Researcher: The target is a DUF6968 domain-containing protein from Gammaproteobacteria.

Target sequence: MTDIFIERRLTLQNSGEVCVRLFRPTLDDVDYRCDVHIDWPDRQQRLHVFGIDAVQALFLAMQCAHAELLASPEHGSRTLTWLGGYDFGLPLVGALTSSGHGGTYAK

Starting minibinder: MLKKFLEFLNEEFDEEVKEIVIKVLEKALENIDKIEEKDYSSVGRAIRKELRKKGYEKAAKYMEFNYVYIKFIIKYFKNQ

Here is the predicted structure of the unmutated complex.
Amino acid sequence: MTDIFIERRLTLQNSGEVCVRLFRPTLDDVDYRCDVHIDWPDRQQRLHVFGIDAVQALFLAMQCAHAELLASPEHGSRTLTWLGGYDFGLPLVGALTSSGHGGTYAK
Amino acid sequence: MLKKFLEFLNEEFDEEVKEIVIKVLEKALENIDKIEEKDYSSVGRAIRKELRKKGYEKAAKYMEFNYVYIKFIIKYFKNQ
């Protein structure tokens, strides 16, 4: 968990900032673990994902973070933005994700 | 969402892979009320490990049974 990480800061209307941090993927037994921290002003999420290699673990971690942002009450209430918008610039899980705010992307 | 996931499993993977996925999920769901969000990735990891153990390396890599998929599956069964 203590190695180089990638960070994204998002804006909360009237509440400050949300910080998303992805940690350097590390070998954990037979596959790679990538920790995901999401720091909201009022709560913290501490998650992780496993991938077959470091690249996949990092990619899955980005999808994990994105899914959590989209599922948040802050997204639902339109108070969470990145660069002033609701497209958070992170990869989506294909048929299981929605970048639209109420669109149907499940297949 | 679960319907689309099950359709994906049926179209992309053979019956042996589906049986492995279902077996691991059923075992995890025996304690569904105790599964917290932080534990979802471990369920997906168990599926991947079992697939690799049985030689289904491509299935283990494709459309990973990780946090996002496990999250949807668990939420579906908690709402049953």

Modeller: All structures and effects on binding here are computed from a model's assessment of the interface, not measured.

Researcher: What does E37->P do in the binder?

Modeller: E37, in helix 3, rests against target L47, close to the like charge of target E68. The calculation favors proline, making this the running best. The binder shifts, and P37 only grazes L47. Relief of charge repulsion is a plausible reason.

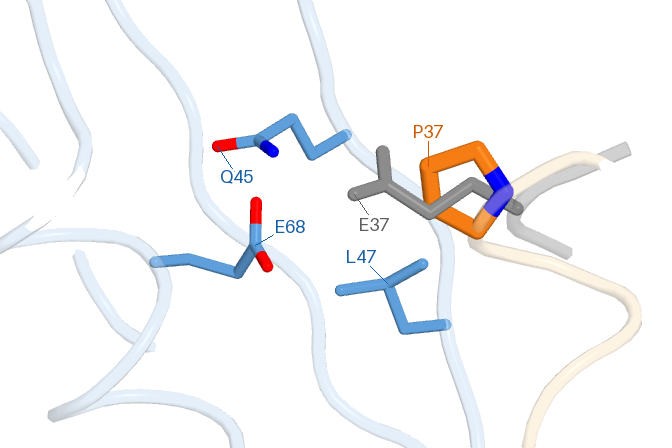
E37->P near target L47 and E68, with the old side chain gray, the new one orange and target residues blue. In every panel, a dashed line is a polar contact in that particular model; only those that persist from model to model count as bonds in the text.

Researcher: What about E12->R/R48->A?

Modeller: Loop residue E12 has no stable contact, while R48 in helix 3 forms a salt bridge with target D31 and a hydrogen bond to the target's F50 backbone. The pair is strongly disfavored and dropped. No reliable pose emerges, and this variant cannot tell us which change is responsible.

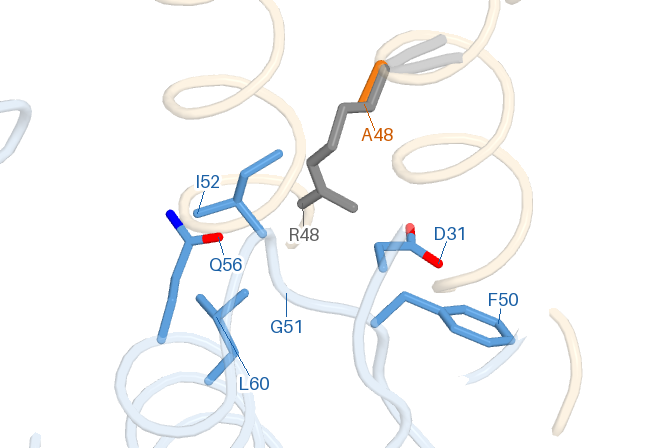
R48->A overlaid on the earlier pose, near target D31 and F50.

Researcher: And R45->E?

Modeller: R45, in helix 3, forms salt bridges with target D28 and D31, hydrogen-bonds to the D28 backbone and lies against target F50. The calculation heavily disfavors the reversal, so arginine stays. The variant cannot be placed with confidence, probably because it brings a negative charge to an acidic patch.

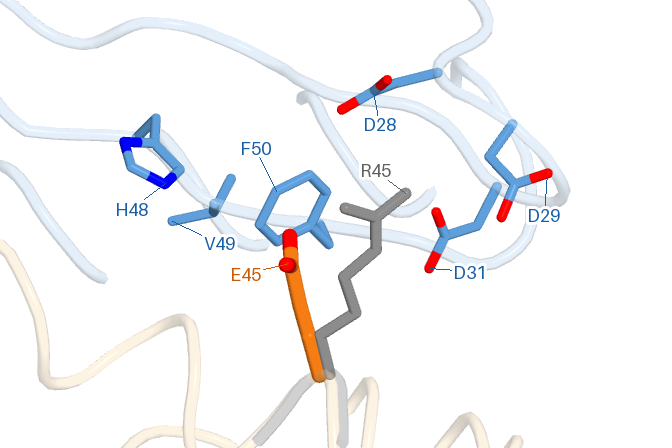
R45->E overlaid on the earlier pose, near target D28, D31 and F50.

Researcher: How does R52->F/E64->W fare?

Modeller: R52 in helix 3 leans on target I52, and loop residue E64 brushes target K107. The calculation is indifferent, and the running best stands. W64 settles against target Y105, but F52 has no lasting partner, so a gain may offset a loss.

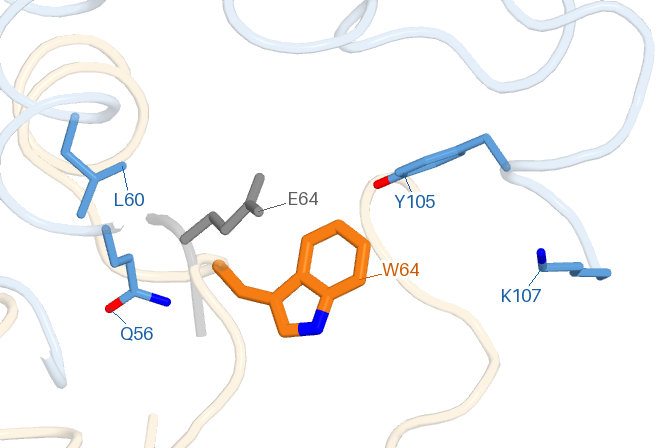
E64->W with target Y105 and K107.

Researcher: What happens with S42->A?

Modeller: S42, in helix 3, lightly touches target H48 and F50. Alanine is neither favored nor disfavored, and is not kept. A42 skims F50, and binder Y56 now meets target K107. The serine hydroxyl seems to contribute little.

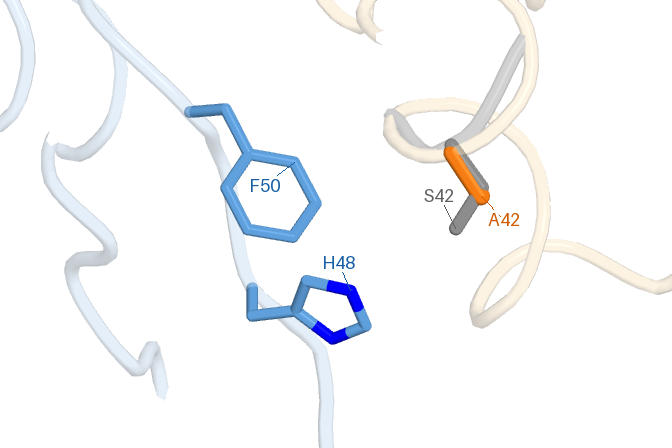
S42->A beside target H48 and F50.

Researcher: And S42->D at the same position?

Modeller: It replaces the same glancing contacts with target H48 and F50. Aspartate is favored by the calculation and joins the running best. The pose adjusts, and D42 hydrogen-bonds to H48. A carboxylate can accept a bond from the histidine ring, which likely explains its advantage over serine and alanine.

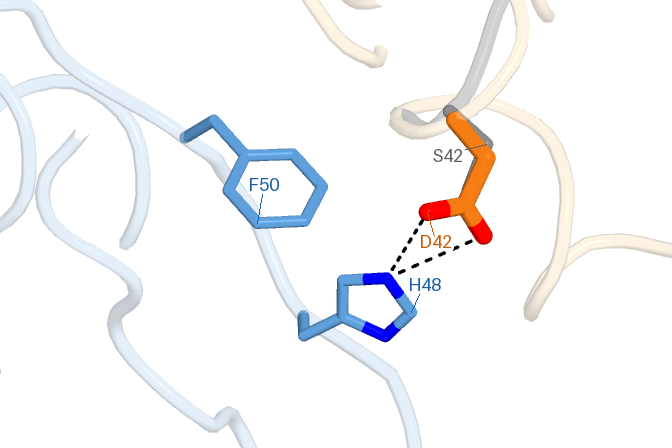
S42->D beside target H48 and F50.

Researcher: What does N66->S do?

Modeller: N66, in helix 5, sits against target L60. The prediction is about level, so asparagine remains. The shorter serine hardly reaches L60, suggesting that close packing here matters little.

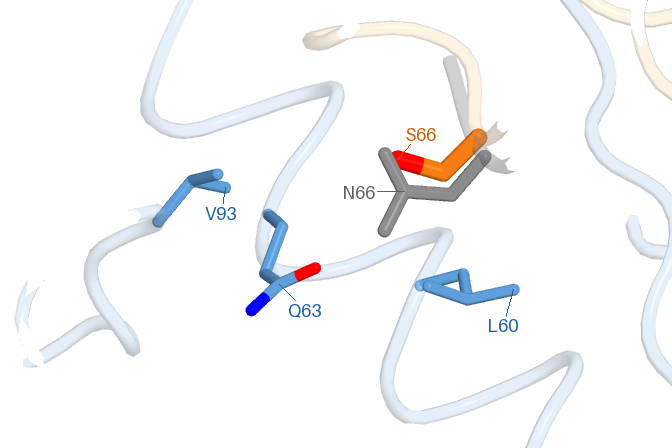
N66->S near target L60, Q63 and V93.

Researcher: What about K38->Q/S41->T/Y67->I/Y69->T?

Modeller: In helix 3, K38 grazes target R46, L47 and H48, while S41 hydrogen-bonds to the H48 backbone and lies along target H48, V49 and F50. In helix 5, Y67 nestles against target L47, C64 and E68, hydrogen-bonding to E68, and Y69 covers target V93 and L96. The set is sharply disfavored and discarded. There is no dependable pose, and any of these changes could contribute.

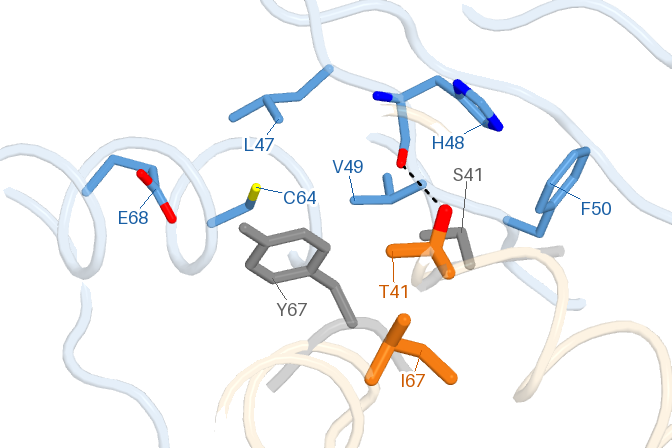
S41->T and Y67->I with target L47, H48, F50, C64 and E68.

Researcher: And Y67->I alone?

Modeller: This removes only the tyrosine spanning target L47, C64 and E68. The calculation strongly disfavors it, so Y67 stays. Again the binder finds no convincing placement. Isoleucine presumably lacks the ring's reach and cannot replace the hydrogen bond to E68. That could account for the previous result, though it does not clear the other changes.

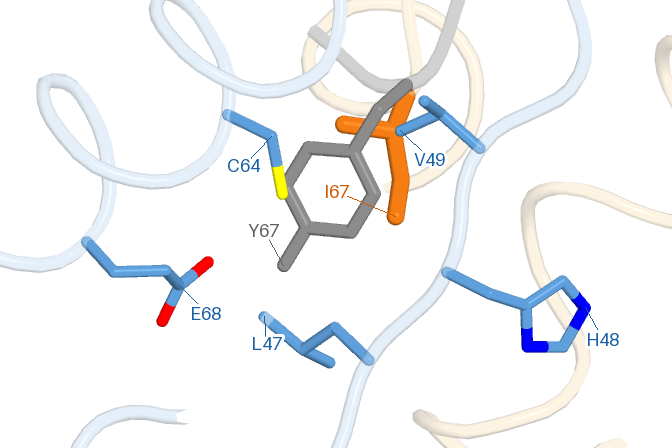
Y67->I among target L47, C64 and E68.

Researcher: How does A60->L/Y69->F/K71->R/I74->F compare?

Modeller: Binder A60 in helix 4 and I74 in helix 5 make no persistent contact. Y69 rests on target V93 and L96, and K71, also in helix 5, forms a salt bridge with target E68. This combination is favored and becomes the running best. In a shifted pose, F69 retains L96 and R71 retains the bridge, while binder L60 and F74 have no steady partners. Binder M63 gains target Q56 and F59, and S41 loses target V49. The reseating may help, but no single change can take the credit.

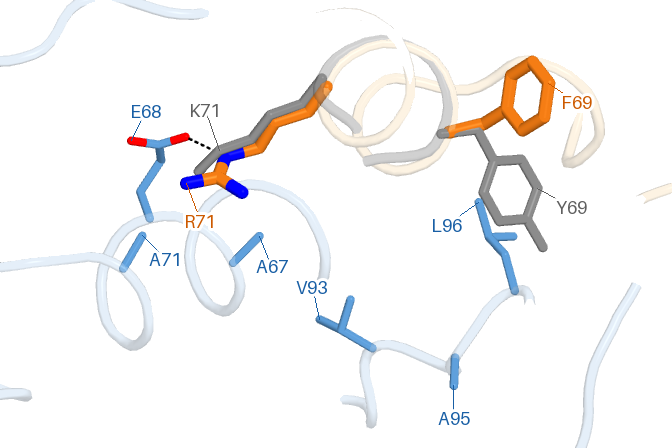
K71->R and Y69->F with target E68, V93 and L96.

Researcher: What comes of E12->L/R48->A?

Modeller: E12 still lacks a regular partner, and R48 pairs with target D31. The calculation shows no real preference, so neither change is adopted. L12 brushes target Y105, and A48 loses the bridge. Binder F8 replaces binder F72 against target L96, and binder Y62 meets Y105. Since alanine is tolerated here, E12->R may explain the earlier setback, although the surrounding design has also changed.

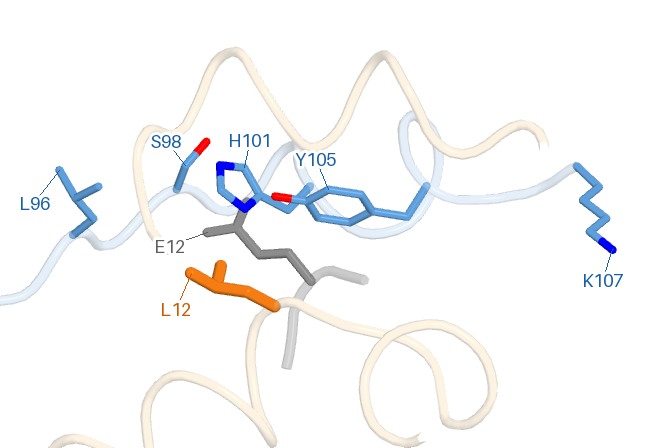
E12->L near target L96 and Y105.

Researcher: And S41->G/I73->V?

Modeller: S41 lies against target H48 and F50 and hydrogen-bonds to the H48 backbone; I73 in helix 5 has no stable contact. The calculation favors the pair, and both enter the running best. G41 only skims H48 and F50, V73 stays unengaged, and binder R48 gains contact with target G51. These contacts do not readily explain the gain, given the lost hydrogen bond.

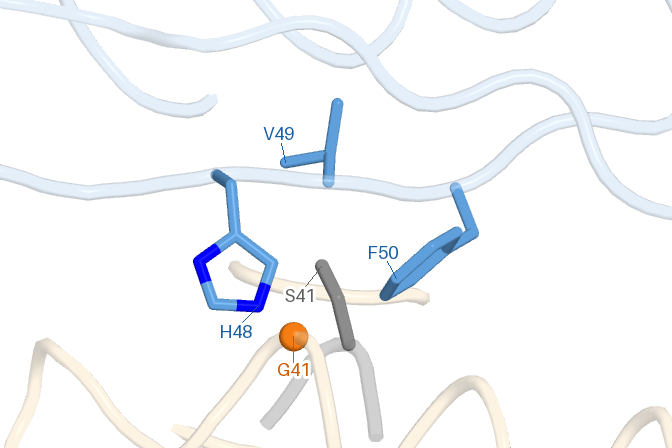
S41->G beside target H48, V49 and F50.

Researcher: What about D14->L/Y62->P/F65->Y/Y67->V?

Modeller: Loop residues D14 and F65 have no consistent contacts, and Y62 in helix 4 just reaches target Q56. Y67 fits against target L47, V49, C64 and E68, with its hydrogen bond to E68. This variant is disfavored by a wide margin and set aside. The binder moves, V67 keeps only V49 and C64, and the other new residues make no steady contact. Losing the tyrosine is a likely cause, as with isoleucine, though proline may also disturb helix 4.

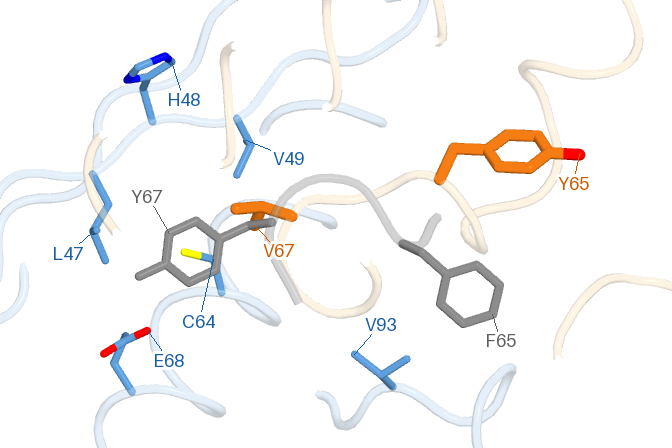
Y67->V and F65->Y with target L47, V49, C64 and E68.

Researcher: How does D14->E/E26->K/Y62->D/N66->D turn out?

Modeller: Neither D14 nor E26, in helix 2, holds on to the target. Y62 grazes target Q56, and N66 rests on target L60. The calculation rates it about even, leaving the running best unchanged. The pose shifts, but D66 keeps the L60 contact while the others have no lasting partners. These positions appear tolerant.

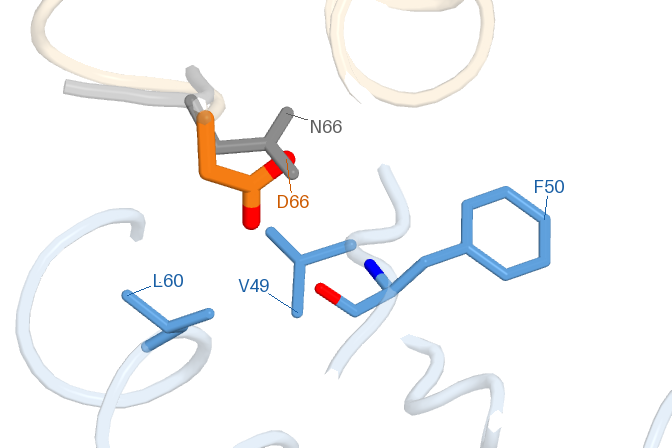
N66->D near target V49, F50 and L60.

Researcher: What does R48->E do?

Modeller: R48 now lies over target F50 and G51, hydrogen-bonding to the F50 backbone and to target Q56. The reversal comes out roughly neutral and is not carried forward. In an altered pose, E48 presses against target D31 despite their like charges. Binder R52 loses its salt bridge to D31, and binder K61 its backbone hydrogen bond to Q56, while binder F72 gains target Y105. The contacts leave this tolerance unexplained.

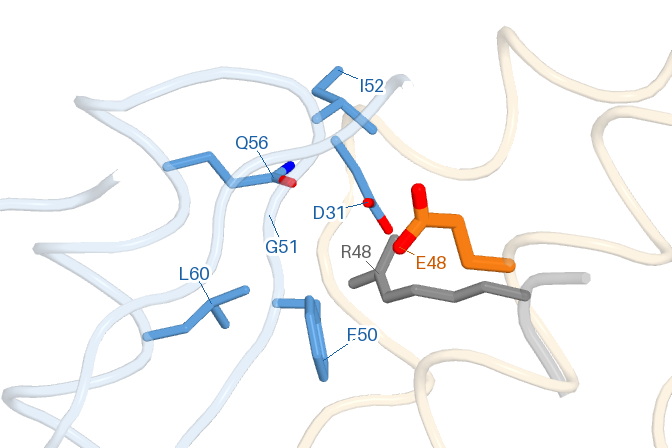
R48->E with target D31, F50, G51 and Q56.

Researcher: And E12->D/Y62->T?

Modeller: E12 makes faint contact with target G102, T104 and Y105, as Y62 does with target Q56. The calculation leans neither way, so the running best holds. D12 loses those touches, T62 still brushes Q56, and binder N66 gains a hydrogen bond to target Q63. Both changed positions seem peripheral in this pose.

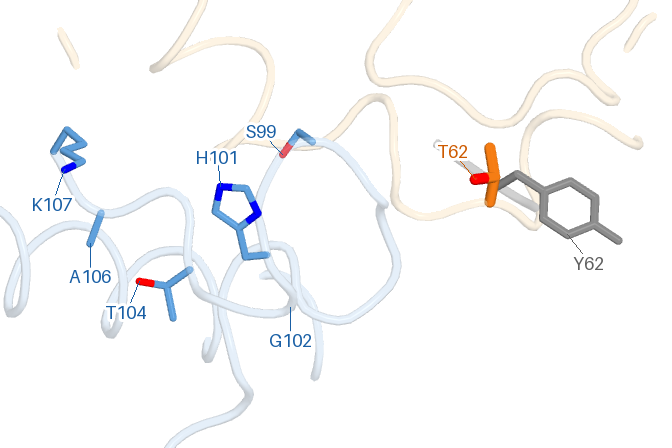
Y62->T with target G102, T104 and K107.

Researcher: Which design is best overall?

Modeller: The one carrying E37->P/S41->G/S42->D/A60->L/Y69->F/K71->R/I73->V/I74->F. The calculation strongly favors it over the start, and its interface is predicted with confidence.

Final sequence: MLKKFLEFLNEEFDEEVKEIVIKVLEKALENIDKIEPKDYGDVGRAIRKELRKKGYEKALKYMEFNYVFIRFVFKYFKNQ

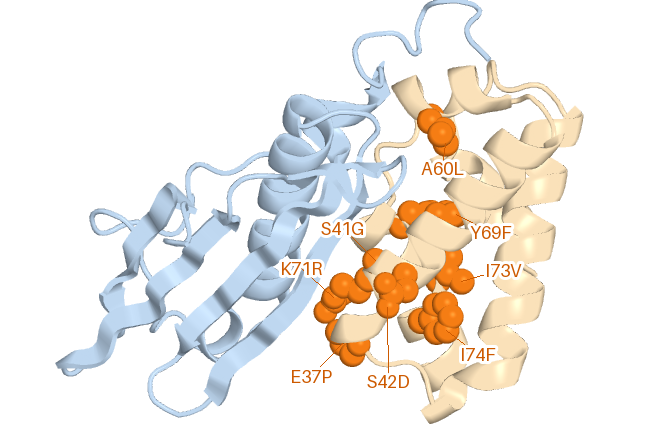
The final complex, with the target pale blue, the binder pale orange and side chains that differ from the start as orange spheres.

Researcher: What does this target want from a binder?

Modeller: The predictions favor two anchors. One is arginine at binder position 45, pairing with target D28 and resting on F50. The other is tyrosine at 67, covering target L47, V49 and C64 while hydrogen-bonding to E68. They also favor aspartate at 42 to engage target H48, and uncharged proline over glutamate at 37, near target E68.

The best model also has a positive residue at 71 facing target E68, and valine at 68 against target Q63 and V93, though neither contribution is isolated. Binder R48, R52 and N66 add contacts but appear replaceable, and the backbone at 60 and 61 hydrogen-bonds to target Q56. Glycine at 41 and the other retained changes are favored only as parts of groups. Above all, the predictions argue against an acidic side chain at 45 or a branched aliphatic one in place of the tyrosine at 67.